# Fitting antibody loops to a strand and a helix

The site on this DUF7716 domain-containing protein poses a mixed chemical problem. A strand offers backbone hydrogen bonds, while the helix beside it presents greasy side chains among charged ones. An antibody has to cover the grease without stranding the charges.

The target sequence: MKTIKGFDGLLVIYKELEDAMGFFVDPDFKNEINCINDATYYLSETRDEDFDMEEMEDEYKTWLDYQTFRAIIDNKLEHHPNATRDELLEAVVYYLEEDDFLD

The starting antibody Fv: VH: EVQLVQSGAEVKKPGSSVKVSCKASGYTFSNSAISWVRQAPGQGLEWMGEIVLVFETPYYAQKFQGRVTITADESTSTAYMELSSLRSEDTAVYYCAREGLLEDEDSLYWGQGTLVTVSS VL: NFMLTQPHSVSESPGKTVTISCTRSSGDISRHYSQWYQQRPGSAPTTVIYRYTERQSGVPDRFSGSIDSSSNSASLTISGLKTEDEADYYCQSYDSSEKIAVFGGGTKLTVL

Predicted starting complex, target first:
């Protein structure tokens, strides 16, 4: 398990790690831009970790799985290779709201 | 161990620019943000801006928007803050500070400070 | 934008406990990490507390951080006060939507 500071930390994980299981957040997390920017994220790296964290509902709330997060960022960068950090955040927020990719 | 070493003191004339450097060591440079904070004589700390190094994305306090430029050079692990159109009110000690983005790099570390004096 | 309000000064005797408050003017403090810094005269600031309650490496456990959602405030508590604790203390937090940081005005701690 890795503990990650904010959306910028998620982008560090995107650049450093090609595969993992899923992201979790604190139970009071909300899918809105200021919370996404500054939340603590927890990454399950193995199936056993992911299962254990899913069972710990008092400590962890499921957010995005790793491959979904990666796909959102990959899609945005494929269409706009010079996308800014804020444009990547917009793509994540769009996906959470629309269940679709923002090109 | 994390170290931030800043460039030396500078004396500048009004209307000129200053560029302060902050060389980082003891951690992976790209896994962090570098903030710039100033302190005028006898005053409190004032946040100027930061650069988030993973995408080299700068953010600026509204007060300094248009006058400050924050950059970084990953090959030398050095961040820079340039303040233009200097005024006497810009006389201050300028600090860089580093914040890690992963758990084992969470703590904030400070440079030693750089005195910039603006006088006619 | 928001403000962080600290008392201008506090004083207490050696061996006692002091609490320095930091009240956030808008936005929920529990959604924006708070930090505490110590600055002795003529020196750079050093980190005491980060992420609400975490002590920086090398900081004694008599320093503690907390938050109170009902008053929308963070607090730095120093127990067993020593004369070496005499310093300025700054709180800091974030405006997450604008990616900016804000410092409190600072609190001068005098140990008498």
């Amino acid at each position: 398990m890795k503990t990650i500071k904010g959306f910028d930390g998620l982008l560090v994980i995107y650049k450093e790690l090609e595969d993992a299981m899923g992201f979790f957040v604190d139970p009071d997390f909300k899918n809105e831009i200021n919370c996404i920017n500054d939340a603590t994220y927890y990454l399950s790296e193995t199936r056993d970790e992911d299962f254990d964290m899913e069972e710990m509902e008092d400590e962890y709330k499921t957010w995005l799985d790793y491959q979904t997060f990666r796909a959102i960022i990959d899609n945005k960068l494929e269409h706009h290779p010079n996308a800014t950090r804020d444009e990547l955040l917009e793509a994540v927020v769009y996906y959470l709201e629309e269940d679709d990719f923002l090109d | 161990e994390v170290q931030l070493v800043q460039s030396g003191a500078e004396v500048k004339k009004p209307g000129s620019s200053v560029k302060v450097s902050c060389k980082a060591s003891g951690y992976t440079f790209s896994n962090s943000a570098i903030s710039w904070v100033r302190q005028a004589p006898g005053q409190g700390l004032e946040w100027m801006g930061e650069i988030v190094l993973v995408f080299e994305t700068p953010y600026y306090a509204q007060k300094f928007q248009g006058r400050v430029t924050i950059t970084a050079d990953e090959s030398t692990s050095t961040a820079y803050m340039e303040l233009s159109s200097l005024r006497s009110e810009d006389t201050a000690v300028y600090y860089c500070a580093r914040e890690g983005l992963l758990e084992d790099e969470d703590s904030l570390y400070w440079g030693q400070g750089t005195l910039v004096t603006v006088s006619s | 934008n928001f403000m962080l309000t600290q008392p201008h000064s506090v004083s207490e005797s050696p061996g006692k406990t002091v609490t320095i408050s930091c009240t956030r003017s808008s936005g929920d403090i529990s959604r924006h990490y708070s930090q505490w810094y110590q600055q002795r005269p003529g020196s750079a600031p050093t980190t005491v507390i980060y992420r609400y309650t975490e002590r920086q490496s090398g900081v004694p456990d008599r320093f503690s951080g907390s938050i109170d959602s009902s008053s929308n405030s963070a607090s730095l508590t120093i127990s067993g006060l020593k004369t070496e604790d005499e310093a300025d203390y700054y709180c800091q937090s974030y405006d997450s939507s604008e990616k900016i940081a804000v410092f409190g005005g600072g609190t001068k701690l005098t140990v008498l």

Every structure and binding effect here comes from computation, not measurement. Numbering runs sequentially along each chain, and each mutant is built on and compared with the incumbent, the best design so far.

## Heavy-chain valine 54 to glutamate, glutamate 99 to tyrosine

Heavy-chain Val54 rests against the target's Leu11, Val12 and Lys15, while heavy-chain Glu99 forms a salt bridge with target Lys5. The double mutant ranks worse.

It has no reliable bound structure. Putting a charge on a greasy patch is a plausible cost, but this pair cannot separate the swaps.

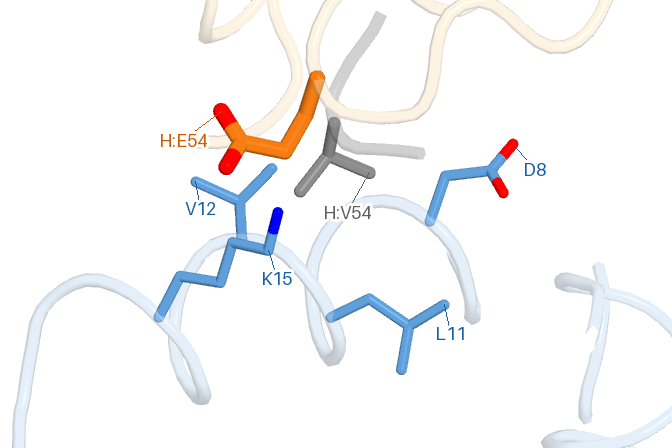
Heavy-chain valine 54 (gray) to glutamate (orange), with target Asp8, Leu11, Val12 and Lys15 in blue. Throughout, dashed lines are the polar contacts of just the one model drawn; the discussion ignores those that don't recur across predictions.

## Heavy-chain valine 54 to proline, light-chain tyrosine 33 to phenylalanine

The same helix-facing valine changes alongside light-chain Tyr33, which hydrogen-bonds to target Thr40. The prediction hardly moves, and the incumbent stays.

Proline keeps contact with target Leu11 and Val12 and the backbone hydrogen bond to Lys15, suggesting that another compact, nonpolar residue can serve. Phenylalanine, lacking a hydroxyl, loses the Thr40 bond.

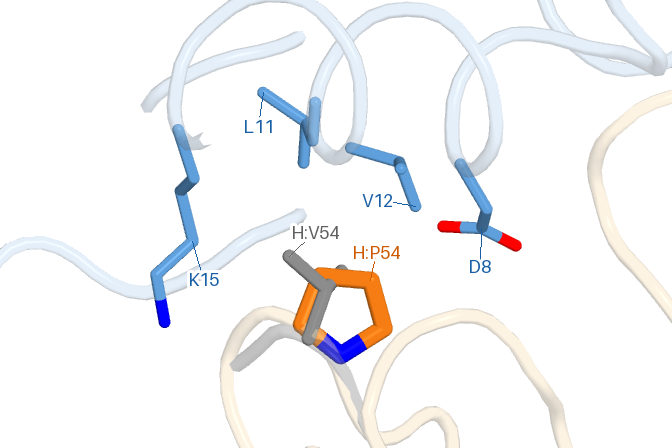
Heavy-chain valine 54 to proline, beside target Leu11, Val12 and Lys15.

## Heavy-chain valine 52 to methionine, leucine 101 to proline

Both original residues touch target Asp8, and heavy-chain Leu101 also pairs its backbone with that of target Lys5. The result is a large predicted loss.

No dependable pose emerges. Proline has no backbone NH and may disrupt the pairing, while the longer methionine may crowd the helix.

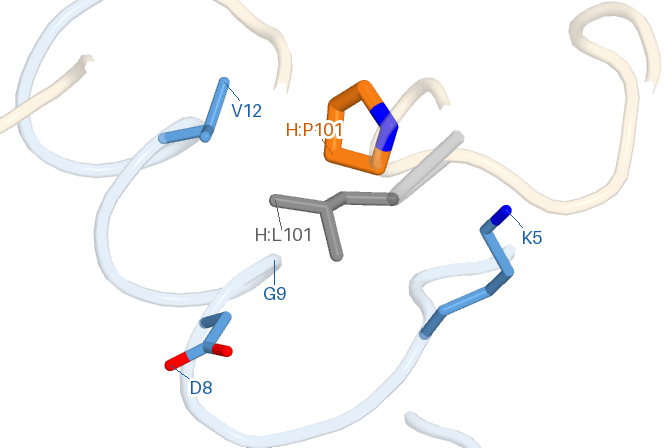
Heavy-chain leucine 101 to proline, with target Lys5, Asp8, Gly9 and Val12.

## Heavy-chain valine 52 to lysine, glutamate 103 to asparagine

Heavy-chain Val52 sits against target Asp8; heavy-chain Glu103 lies along target Thr3, with hydrogen bonding that includes a backbone pairing. This mutant comes out far behind in the prediction.

Its placement is too uncertain to interpret. Lysine near an aspartate sounds attractive, but it may not fit, and losing the glutamate could also matter.

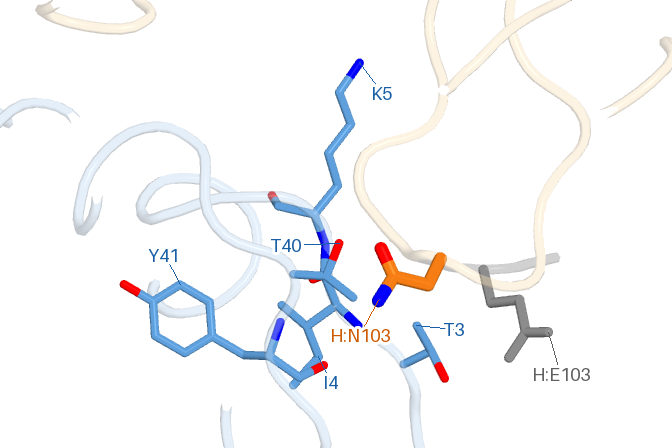
Heavy-chain glutamate 103 to asparagine, overlaid on the earlier design's pose near target Thr3, Ile4 and Lys5.

## Heavy-chain leucine 102 to valine

Heavy-chain Leu102, in CDR-H3, meets target Ile4, Val12 and Ile13, a hydrophobic cluster spanning strand and helix. The predicted effect is positive, and this mutant becomes the incumbent.

Valine keeps those partners and adds target Lys2 and Gly9, although heavy-chain Asn31 loses its hydrogen bond to target Glu16. The shorter side chain probably lets the loop settle closer.

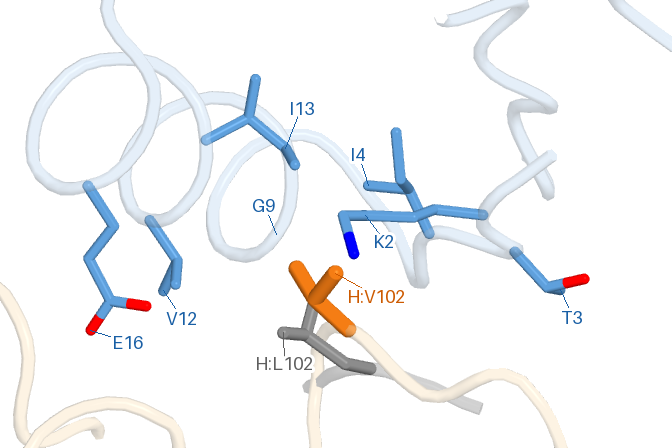
Heavy-chain leucine 102 to valine, among target Lys2, Ile4, Gly9, Val12 and Ile13.

## Heavy-chain glutamate 103 to proline

In the new incumbent, heavy-chain Glu103 holds target Thr3 backbone to backbone. The swap is predicted to destabilize the complex.

Proline only grazes Thr3, and heavy-chain Asp104 takes over the pairing. Heavy-chain Leu101 also loses contact with target Val12, suggesting that the loop shifts unfavorably around a residue that cannot donate a hydrogen bond.

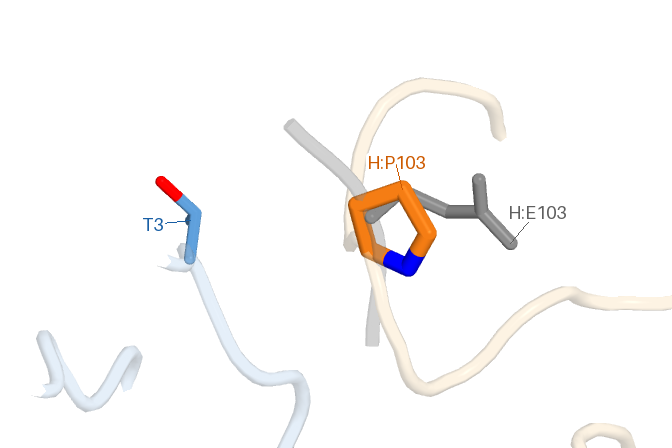
Heavy-chain glutamate 103 to proline, next to target Thr3.

## Heavy-chain glutamate 99 to tyrosine

This time heavy-chain Glu99, the salt-bridge partner of target Lys5, changes alone. The mutant ranks about level and is not kept.

Tyrosine finds no lasting contact, and light-chain Tyr33 loses its bond to target Thr40. The salt bridge looks dispensable, which points toward glutamate at heavy-chain 54 as the first mutant's problem.

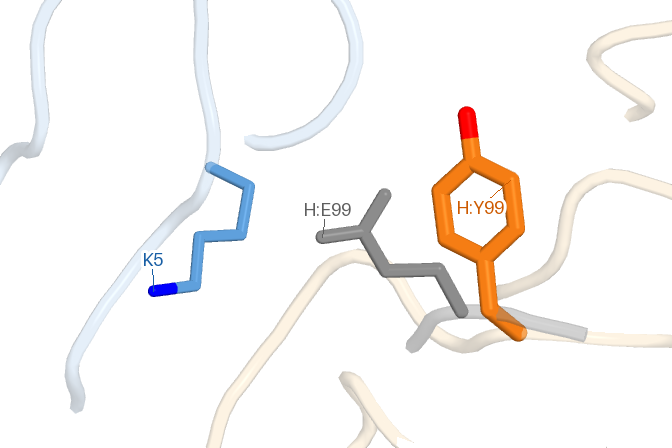
Heavy-chain glutamate 99 to tyrosine, with target Lys5.

## Heavy-chain valine 52 to glutamate, leucine 101 to glutamine

Both residues lean on target Asp8, and heavy-chain Leu101 also touches target Val12 and pairs with the Lys5 backbone. The predicted effect is strongly negative.

With no trustworthy pose, the cause is uncertain. Glutamate may repel Asp8, and polar glutamine may cover Val12 poorly.

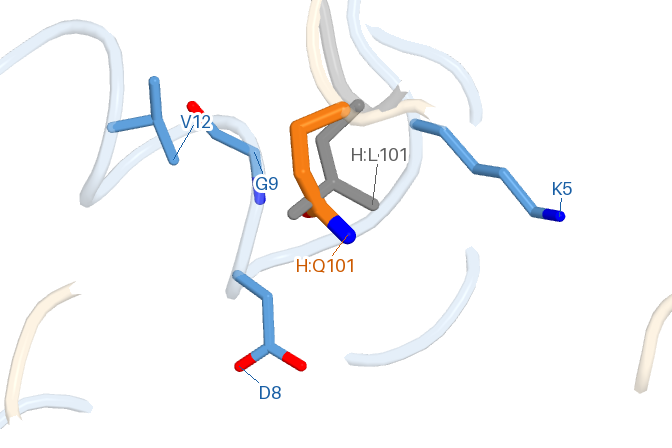
Heavy-chain leucine 101 to glutamine, near target Lys5, Asp8 and Val12.

## Heavy-chain valine 54 to phenylalanine

From CDR-H2, heavy-chain Val54 nestles against target Leu11, Val12 and Lys15. With phenylalanine there, the design ranks far worse.

The antibody cannot be placed with confidence. Since both residues are hydrophobic, size is the likely trouble: the ring may not fit against the helix.

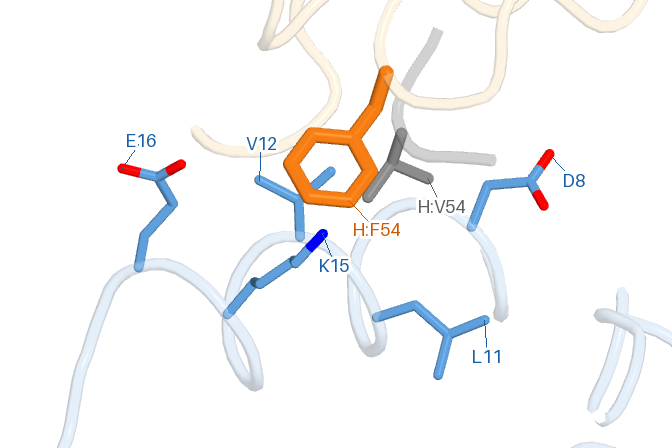
Heavy-chain valine 54 to phenylalanine, facing target Leu11, Val12 and Lys15.

## Light-chain arginine 51 to lysine

Light-chain Arg51 only skims target Thr3, Thr40 and Tyr42. The prediction is essentially unchanged, so arginine stays.

Lysine keeps the positive charge and brushes Thr3 alone. Such a marginal contact probably has little to gain or lose from a conservative swap.

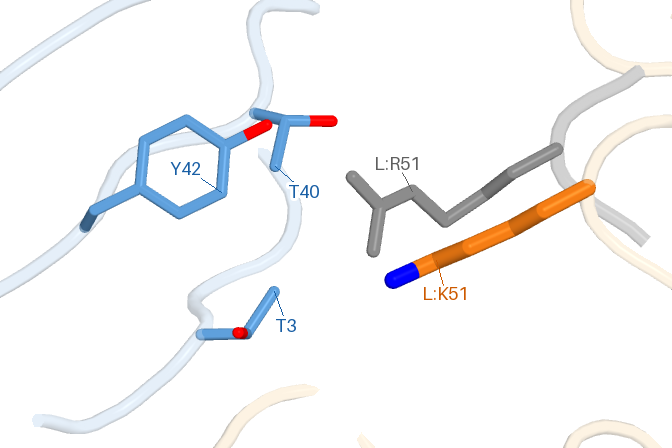
Light-chain arginine 51 to lysine, with target Thr3, Thr40 and Tyr42.

## Heavy-chain valine 102 to tryptophan

Heavy-chain Val102 is tucked among target Lys2, Ile4, Gly9, Val12 and Ile13. Replacing it brings a large predicted loss.

Tryptophan still reaches the hydrophobic residues but gives up Lys2 and Gly9, and a new salt bridge from heavy-chain Glu103 to target Lys2 does not compensate. The order of valine, then leucine, then tryptophan suggests that bulk props the loop away.

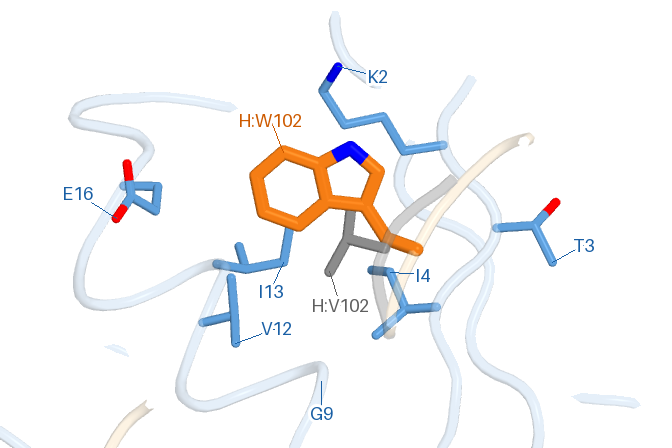
Heavy-chain valine 102 to tryptophan, among target Lys2, Ile4, Gly9, Val12 and Ile13.

## Heavy-chain serine 30 to proline, leucine 101 to valine

Heavy-chain Ser30 lies at the fringe of target Val12 and Glu16, whereas heavy-chain Leu101 engages target Lys5, Asp8 and Val12. Together the swaps are predicted to destabilize the complex severely.

There is no convincing pose to inspect. Proline could distort CDR-H1, or valine could lack leucine's reach toward the helix.

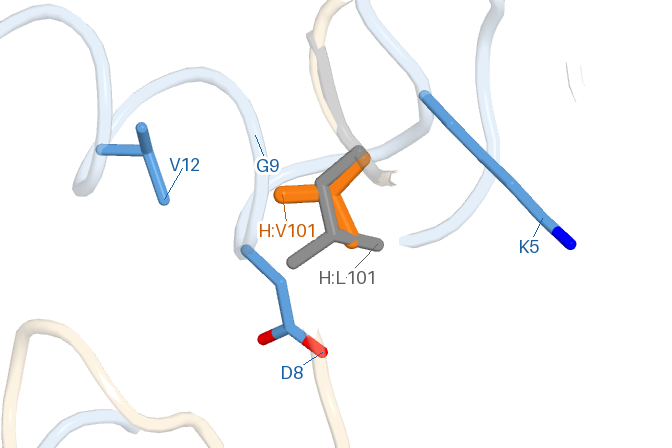
Heavy-chain leucine 101 to valine, beside target Lys5, Asp8 and Val12.

## Heavy-chain phenylalanine 55 to tyrosine, light-chain arginine 31 to glutamine

Heavy-chain Phe55 covers target Leu11, Lys15, Arg85 and Leu88. Light-chain Arg31 forms a salt bridge with target Glu32 but sits near the like-charged Lys30. The predicted effect is roughly neutral, and neither swap is kept.

Tyrosine retains the leucine contacts, which may be the ring's main job. Glutamine makes no consistent contact.

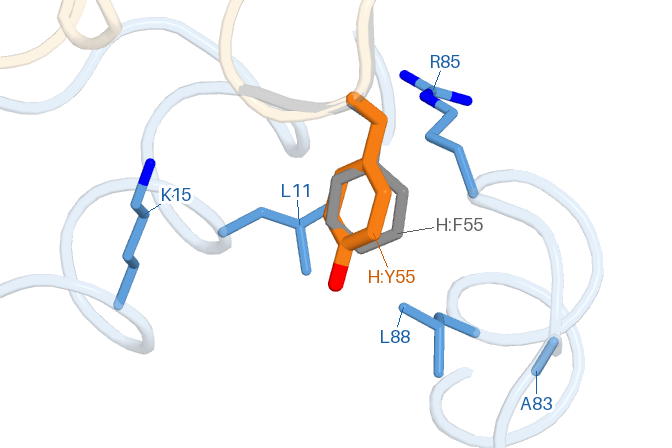
Heavy-chain phenylalanine 55 to tyrosine, with target Leu11, Lys15, Arg85 and Leu88.

## Light-chain arginine 31 to phenylalanine

Light-chain Arg31, near target Lys30 and Glu32, now changes alone. The mutant roughly ties with the incumbent, which stays.

Phenylalanine makes only glancing contact with target Asp28. As with glutamine, removing an attraction and a repulsion together may cancel out.

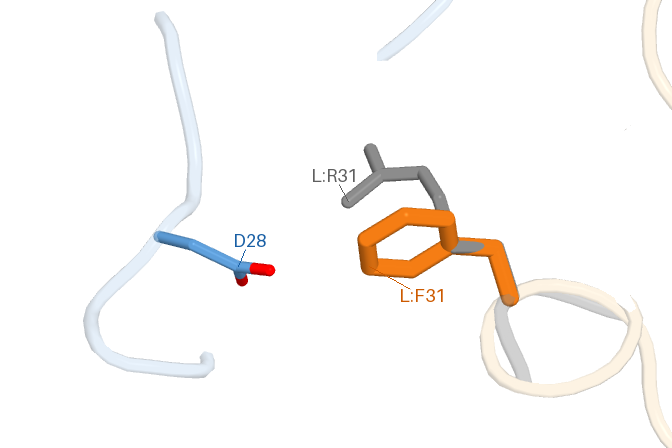
Light-chain arginine 31 to phenylalanine near target Asp28, with the old binder overlaid on the new pose.

## Heavy-chain glutamate 103 to aspartate, light-chain serine 96 to tyrosine

Heavy-chain Glu103 pairs with the backbone of target Thr3. Light-chain Ser96 touches target Asn34 and hydrogen-bonds to Asp38. This mutant comes out ahead in the prediction, and both swaps are kept.

Aspartate preserves the pairing, adds a hydrogen bond to the Thr3 backbone and forms a salt bridge with target Lys2. Tyrosine lies against Asp38 but loses serine's hydrogen bond and its Asn34 contact. The shorter acid may suit the strand better, though neither swap can take the credit alone.

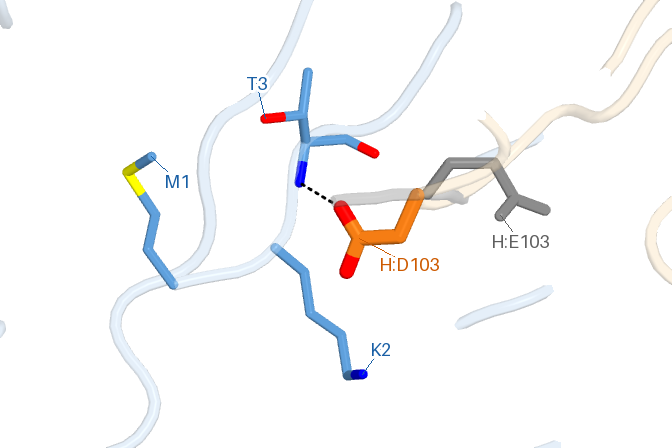
Heavy-chain glutamate 103 to aspartate, beside target Met1, Lys2 and Thr3.

## What this target wants

The best design overall: VH: EVQLVQSGAEVKKPGSSVKVSCKASGYTFSNSAISWVRQAPGQGLEWMGEIVLVFETPYYAQKFQGRVTITADESTSTAYMELSSLRSEDTAVYYCAREGLVDDEDSLYWGQGTLVTVSS VL: NFMLTQPHSVSESPGKTVTISCTRSSGDISRHYSQWYQQRPGSAPTTVIYRYTERQSGVPDRFSGSIDSSSNSASLTISGLKTEDEADYYCQSYDYSEKIAVFGGGTKLTVL

It carries heavy-chain leucine 102 to valine, heavy-chain glutamate 103 to aspartate and light-chain serine 96 to tyrosine. It ranks far better than the start, with moderate confidence in its predicted interface.

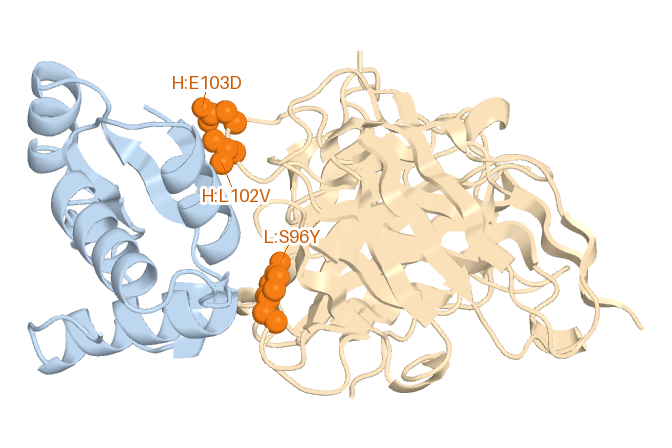
The final complex, with the target pale blue, the binder pale orange and the changed side chains as orange spheres.

The predictions favor an interface built on heavy-chain residues 101 to 103, their backbone paired with target Lys5 and Thr3. Position 102 does best with a small hydrophobic side chain, valine, between strand and helix. Aspartate at 103 reaches target Lys2, although its predicted gain is shared with light-chain Tyr96. Heavy-chain Leu101 and Val52 are safest left alone: every mutant changing either ranks far worse, though each carries two swaps.

Along the helix, the predictions favor a compact nonpolar residue at heavy-chain 54 and accept either aromatic tried at 55. Heavy-chain 99 and light-chain 31, 33 and 51 appear more forgiving. The things to avoid are bulky rings at heavy-chain 54 and 102, proline in the strand-pairing stretch and, less certainly, charges at heavy-chain 52 and 54.